Researcher: A phenylalanine flanked by aspartates stands out at this site, near a helix rich in glutamates. The target is a bacterial ABM domain-containing protein: MFVHMSIHSPRDAFRDHLRDSMHRFGGALENVDGFIDGGVFEDEKTGQLIGMCRWRSRQDMEENIHVAAEAVQHDDFDRWEYNPPTSFLLEEK

The binder is a nanobody, numbered sequentially along its chain, and starts as: DVQLVESGGGLVQPGGSLRLSCAASESISDDDMLAWYRQGPGEQRELVAVIVGPSTTHYADSVKGRFTISRDNAKNMVYLLMSNLRPEDTAVYYCNRLPRGPWGQGTQVTVSS

Computed backbone of the complex, before any changes:
């Protein structure tokens, strides 16, 4: 199992825009072969939004993640976020 | 923060070619998902090409067969080779890291006779 995770810092005025974008990112992958599931989470302490996408393998992610990138290609992230997201590529051990 | 600086744009005639370069301020690796976007006059920024891992590439339909994205991790560079350019390819081109890093200033490509 392979996980793509991202941590986002929304500006208060644009929290809903960013949350919607993260749902569209994961939603675009629902029927992609090798995609297991995804979710959008809020850290209750910091208010950061965390996206997680689980994949059968790294190769499945590499071949298909562009479908999600296309779904959010028009979003104005510079306006919506304080910082670029921190991302992680995680292999189950 | 990784900074990405685009260069190589210019004025070119229809049918011409250009190679855009993107220099990263920090080491890039096959774990980085890298992309080119463009924004034409009065248009939204759109995804043009993506490279994921060492060699997995994807292209917007409008550029498929004409543009090639590549990476050179040893030089911290991403490239976009554009051939058979058309007036509708006129845009500011941006390099970025997915899901998203900061936007650079971009490099202007103008295709005009």

How does it sit?

Modeller: All structures and binding effects here are computed, not measured. The binder's CDR2 lies along the target helix carrying E62, E63 and H66, while CDR3 reaches that phenylalanine, F77, and the loop from E81 to P85. Each mutant is compared with the template, the best design so far.

Researcher: Take the binder mutations D31->S and R100->K. D31 in CDR1 forms a salt bridge with target R58 and rests on L89; R100 in CDR3 leans on F77 and pairs with E81. What happens?

Modeller: The mutant is less likely to bind, by the model. S31 only grazes L89, and K100 keeps F77 but not E81. Losing the salt bridges may be the cost, though neither mutation can be blamed alone.

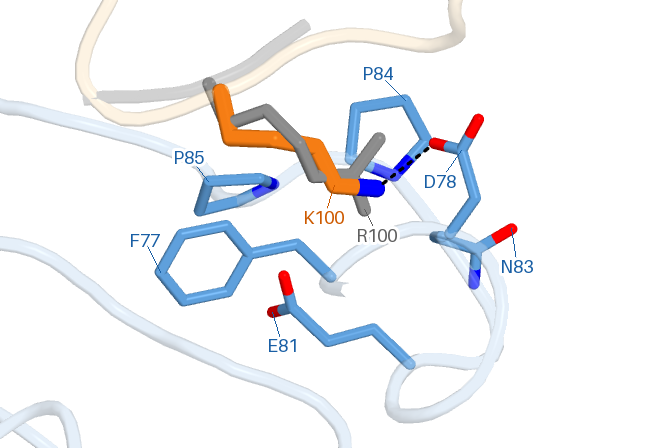
R100->K near target F77 and E81, with the old side chain gray, the new one orange and target residues blue. These views use one predicted model apiece and draw its polar contacts as dashes; some don't hold up in repeat predictions, and the text doesn't count them.

Researcher: What about T56->K with G101->W? T56 in CDR2 rests against target E62, and G101 in CDR3 just brushes P84.

Modeller: The model makes this one more likely to bind, so it becomes the template. K56 forms a salt bridge with E63, while W101 only skims D78 here. A positive charge plausibly suits the acidic helix, but the tryptophan may share the credit.

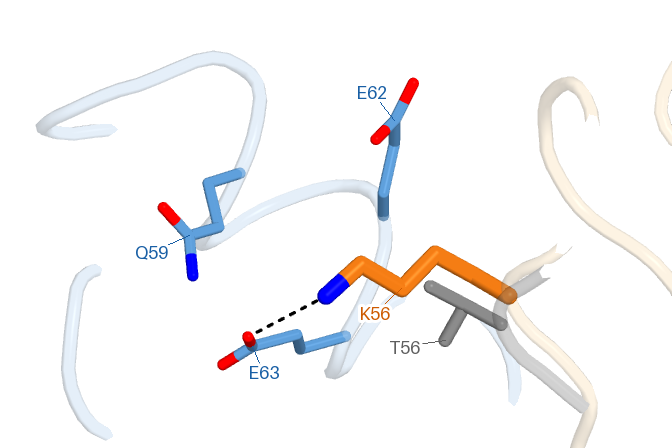
T56->K beside target Q59, E62 and E63.

Researcher: And V52->T with R100->G? V52 in CDR2 contacts target E62 and I65. R100 lies against F77 and D78, hydrogen-bonds to the F77 backbone and pairs with E81.

Modeller: Binding is again more likely, by the model, and both mutations carry forward. T52 hydrogen-bonds to the E62 backbone, while G100 has only a faint contact with P85. Binder V50 gains H66, and binder H58 bonds to the E63 backbone. Threonine adds a hydroxyl at valine's size, and glycine may leave room for the neighbouring tryptophan; either could help.

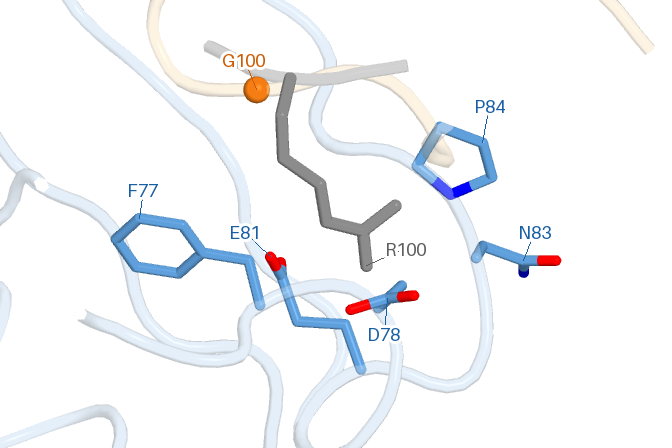
R100->G with target F77, D78 and E81.

Researcher: In CDR3, L98 sits against target A69, and G100 hardly reaches P85. How do L98->R and G100->L fare?

Modeller: That mutant is far less likely to bind, by the model. R98 turns to F25 and L100 meets F77, but binder M33 loses H4 and I65, and binder Y37 loses Q73. A charge among nonpolar residues, or added bulk in the loop, may unsettle the fit.

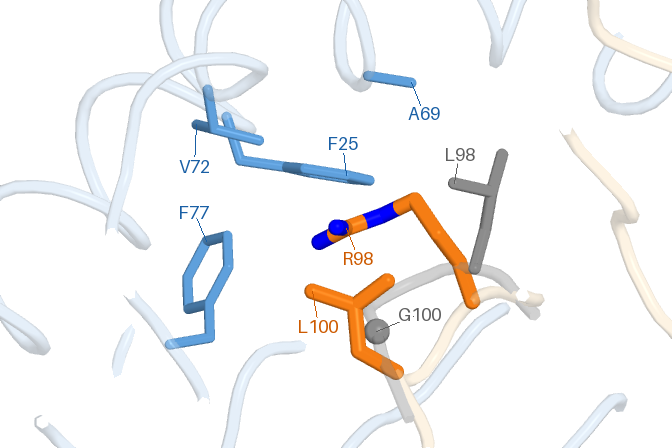
L98->R and G100->L among target F25, A69, V72 and F77.

Researcher: Consider T52->I and G53->S in CDR2. T52 has its bond to the target's E62 backbone, and G53 grazes the same glutamate.

Modeller: The model finds binding much less likely. I52 contacts E62 and I65 without the hydrogen bond, and S53 remains marginal. Binder R45 gains a salt bridge with D76, but L47 loses its packing against A69 and Q73, and V50 leaves H66. Larger residues here may shift the nanobody along the helix.

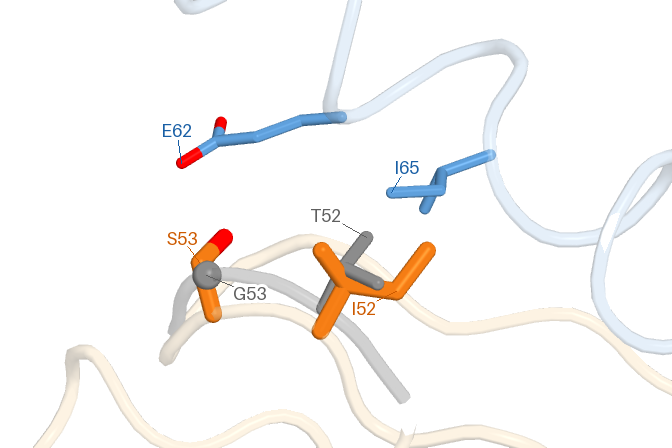
T52->I and G53->S beside target E62 and I65.

Researcher: What of V50->H with L98->K? V50 in CDR2 rests on target H66, and L98 on A69.

Modeller: Far less likely to bind, by the model. H50 still meets H66, but K98 leaves A69 to hydrogen-bond with S87, and binder H58 trades E63 for E70. Both mutations put polar groups where nonpolar ones sat, which probably disturbs the packing.

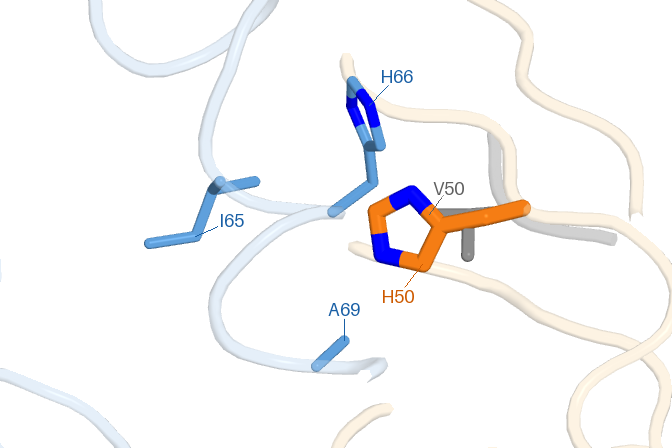
V50->H near target I65, H66 and A69.

Researcher: In the current template, K56 pairs with target E62 and bonds to the Q59 backbone. Does K56->R change anything?

Modeller: It is about as likely to bind, by the model, so lysine stays. R56 forms salt bridges with E62 and E63 but gives up Q59. Either positive side chain seems to serve.

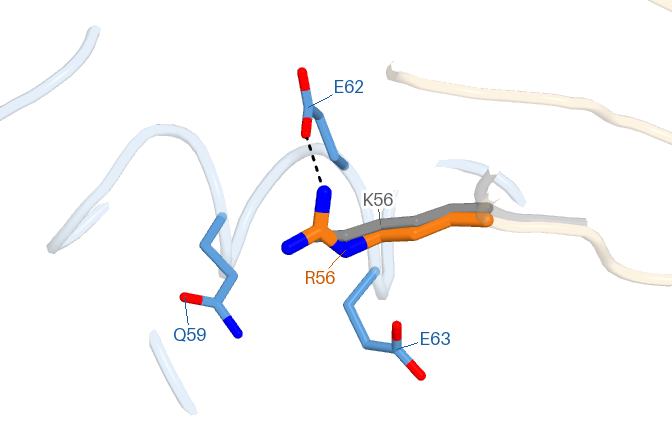
K56->R with target Q59, E62 and E63.

Researcher: Suppose T52->S comes with L98->Y, altering the residues that hold the target's E62 backbone and A69.

Modeller: By the model, that is less likely to bind. S52 touches E62 without the hydrogen bond, Y98 moves to F25, and binder M33 loses H4. Threonine's methyl may help aim its hydroxyl, or tyrosine may be too large for leucine's place.

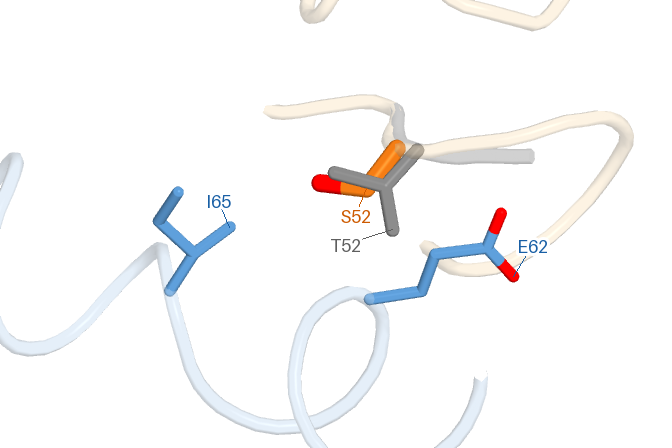
T52->S beside target E62 and I65.

Researcher: P102 in CDR3 lies against target P84. What does P102->V do?

Modeller: The modelled likelihood of binding hardly moves, and the template stands. V102 keeps P84, although binder D31 loses L89 and P99 loses P85. Valine seems an adequate nonpolar substitute.

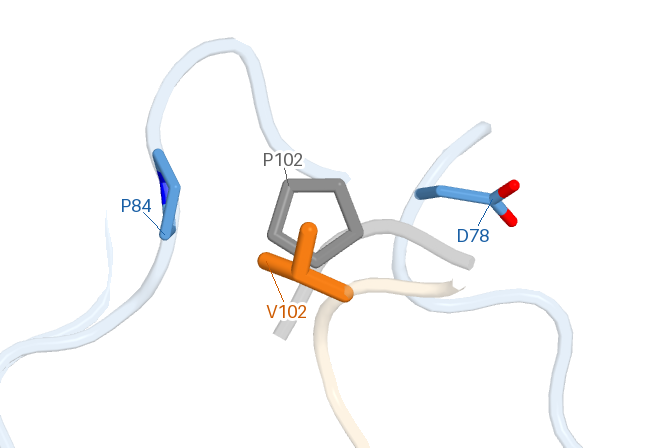
P102->V near target D78 and P84.

Researcher: And P99->S? That CDR3 proline rests on target P85.

Modeller: This mutant is more likely to bind, by the model, and is the new template. S99 only brushes A69, V72 and F77. Binder M33 swaps H4 for M61, while Y37 and P102 lose packing. The contacts don't explain the gain well; removing the rigid proline may let the loop settle.

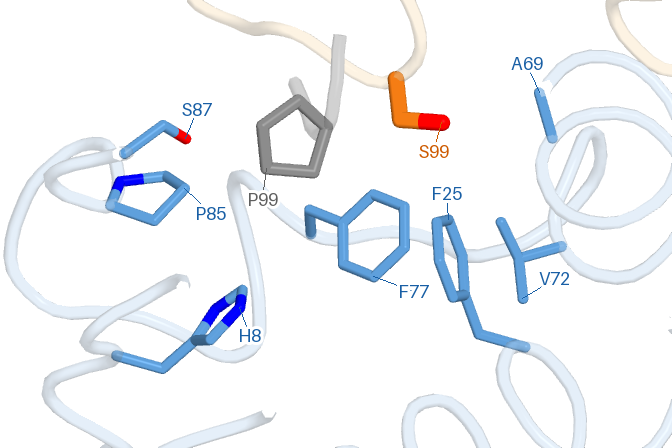
P99->S among target A69, V72, F77 and P85.

Researcher: How about G53->R with P102->S? G53 is in light contact with target E62, as P102 now is with P84.

Modeller: Binding becomes far less likely, by the model. R53 pairs with E62 but also presses against the target's positive R58, and S102 finds no lasting partner. Binder K56 loses its Q59 bond and its packing against E62. Repulsion and crowding are plausible causes, though the serine may contribute.

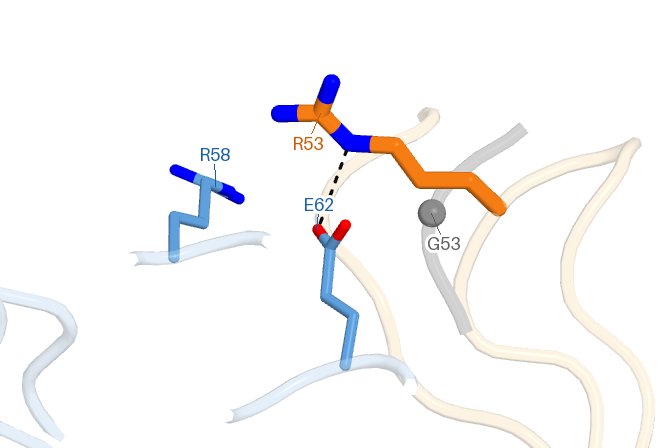
G53->R with target R58 and E62.

Researcher: Then V50->L, where the valine meets target H66?

Modeller: The model rates it about equally likely to bind, so valine remains. L50 keeps H66 and binder S99 settles against F77, while K56 loses its E62 salt bridge. A slightly larger nonpolar residue appears tolerable.

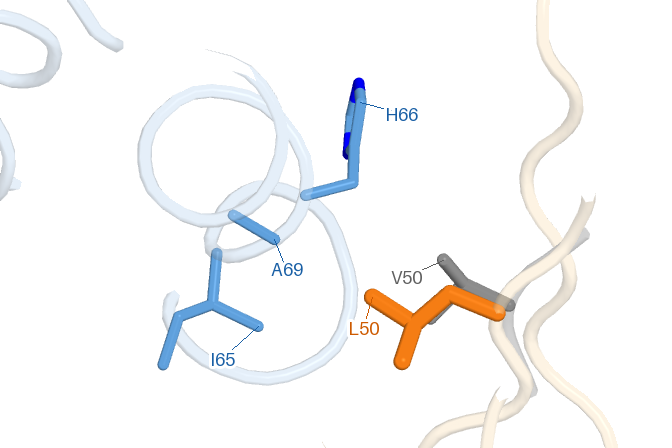
V50->L near target I65, H66 and A69.

Researcher: What if D31->G accompanies K56->R? D31 holds target R58 and L89, while K56 contacts Q59, E62 and E63.

Modeller: It is no more or less likely to bind, by the model, and neither mutation is kept. R56 again pairs with E62 and E63, and G31 scarcely reaches L89. Since the arginine alone changed little earlier, the salt bridge to R58 looks dispensable.

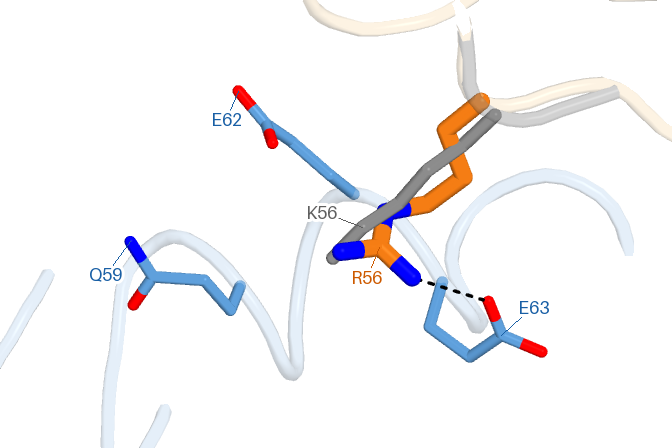
K56->R beside target Q59, E62 and E63.

Researcher: S99 only skims target A69, V72 and F77. What follows from S99->V?

Modeller: Binding stays about as likely, by the model, and serine is retained. V99 sits firmly against those same residues, yet filling the patch brings no predicted benefit. That fits the idea that the earlier gain came from removing proline.

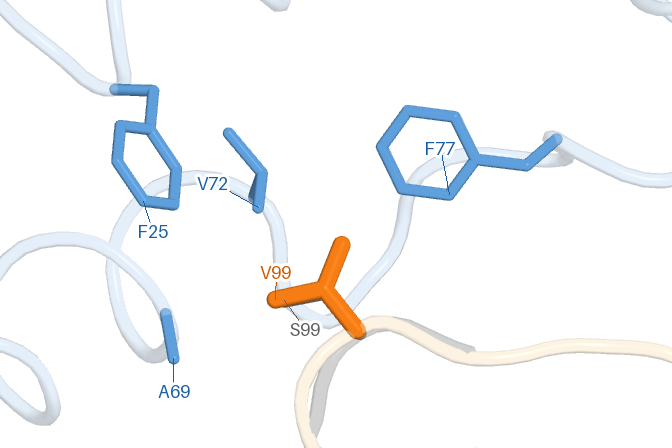
S99->V among target F25, A69, V72 and F77.

Researcher: In CDR1, D30 makes a glancing contact with target E62. And with D30->T?

Modeller: The model sees little change in the likelihood of binding, so the template holds. T30 has no persistent target contact, suggesting that this position is peripheral.

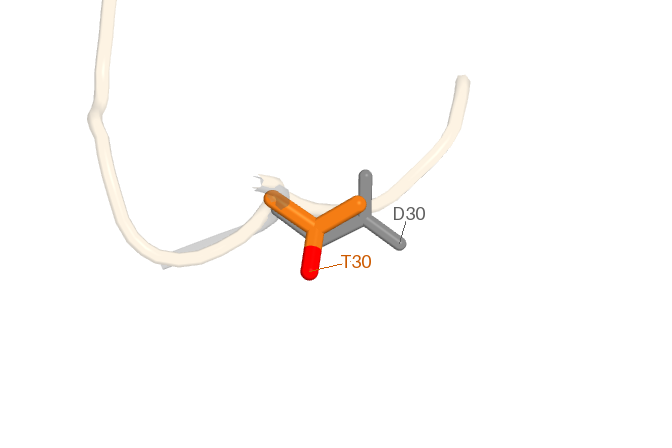
D30->T, with no target residue close enough to draw.

Researcher: Take H58->Y with W101->Y. Binder H58 in CDR2 hydrogen-bonds to target H66 and the E63 backbone. W101 by now lies against F77, D78, E81, N83 and P84, with a hydrogen bond to E81.

Modeller: The pair is less likely to bind, by the model. Y101 keeps those contacts and adds a bond to the N83 backbone. Y58 still touches H66 but bonds to E70 instead, and binder V50 loses H66. The altered grip on the helix is a plausible cause, although the smaller ring at 101 could also matter.

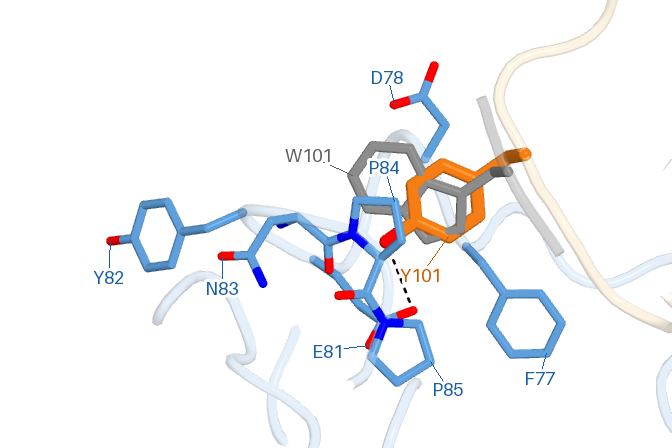
W101->Y with target F77, D78, E81, N83 and P84.

Researcher: What about S99->P with W101->G, restoring both starting residues? S99 brushes target A69, V72 and F77, and W101 spans F77 to P84.

Modeller: The model judges it less likely to bind. P99 just reaches F25, G101 just reaches D78, and binder M33 returns from M61 to H4. Losing the broad aromatic contact probably hurts, but proline was already the poorer choice at 99, so the tryptophan's share is uncertain.

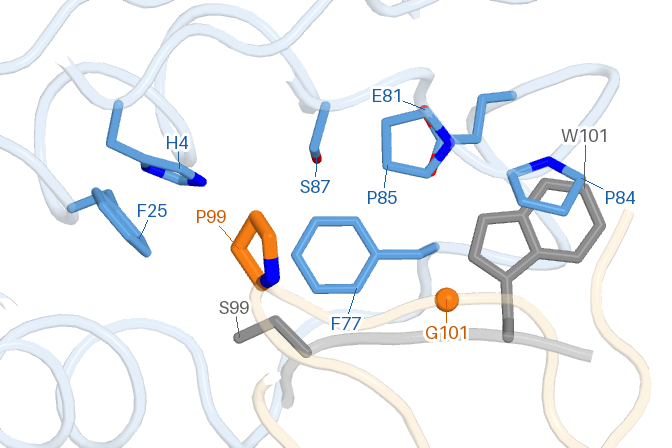
W101->G and S99->P near target F25, F77, E81 and P84.

Researcher: And D31->N, at the aspartate that pairs with target R58 and rests on L89?

Modeller: About as likely to bind, by the model, so aspartate stays. N31 hydrogen-bonds to R58 and keeps L89, again suggesting that the negative charge is optional.

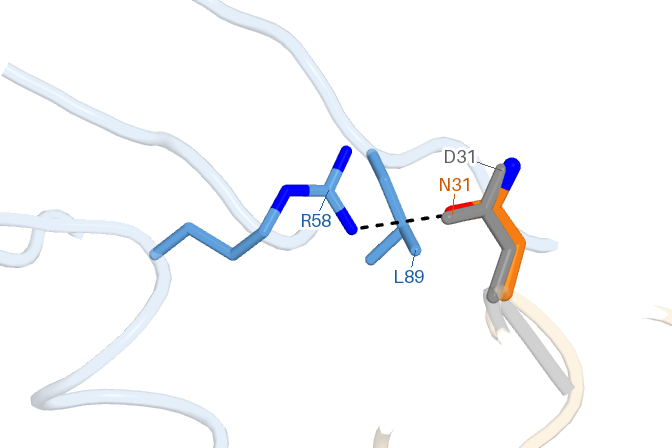
D31->N beside target R58 and L89.

Researcher: Which design comes out best overall?

Modeller: The template carrying V52->T, T56->K, P99->S, R100->G and G101->W. By the model, it is far more likely to bind than the start, and its interface is predicted with confidence. Its sequence is: DVQLVESGGGLVQPGGSLRLSCAASESISDDDMLAWYRQGPGEQRELVAVITGPSKTHYADSVKGRFTISRDNAKNMVYLLMSNLRPEDTAVYYCNRLSGWPWGQGTQVTVSS

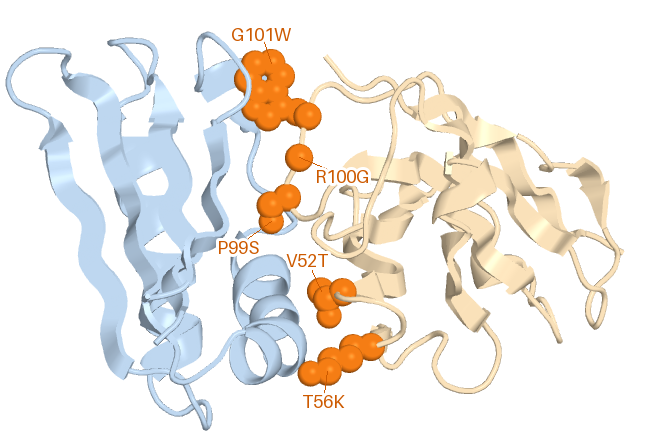
The final complex, with the target pale blue, the binder pale orange and side chains that differ from the start as orange spheres.

Researcher: So what does this target want from a binder?

Modeller: Along the acidic helix, the predictions favor lysine or arginine at binder position 56, threonine at 52 to reach the E62 backbone, histidine at 58 against H66, and valine or leucine at 50. In CDR3 they favor leucine at 98 against A69, serine or valine at 99, glycine at 100, and tryptophan at 101 spread across F77 and the E81 loop. Binder M33 covers M61 and I65, while framework Q44, R45 and L47 hold the stretch from A69 to H74, though none of these was varied. Positions 30 and 31 look permissive.

The predictions disfavor proline at 99. They also argue against charged or aromatic residues at 98 and against enlarging G53, especially with a positive charge near target R58. Those last warnings, like the preferences at 52, 58, 100 and 101, rest on paired mutations and are less certain.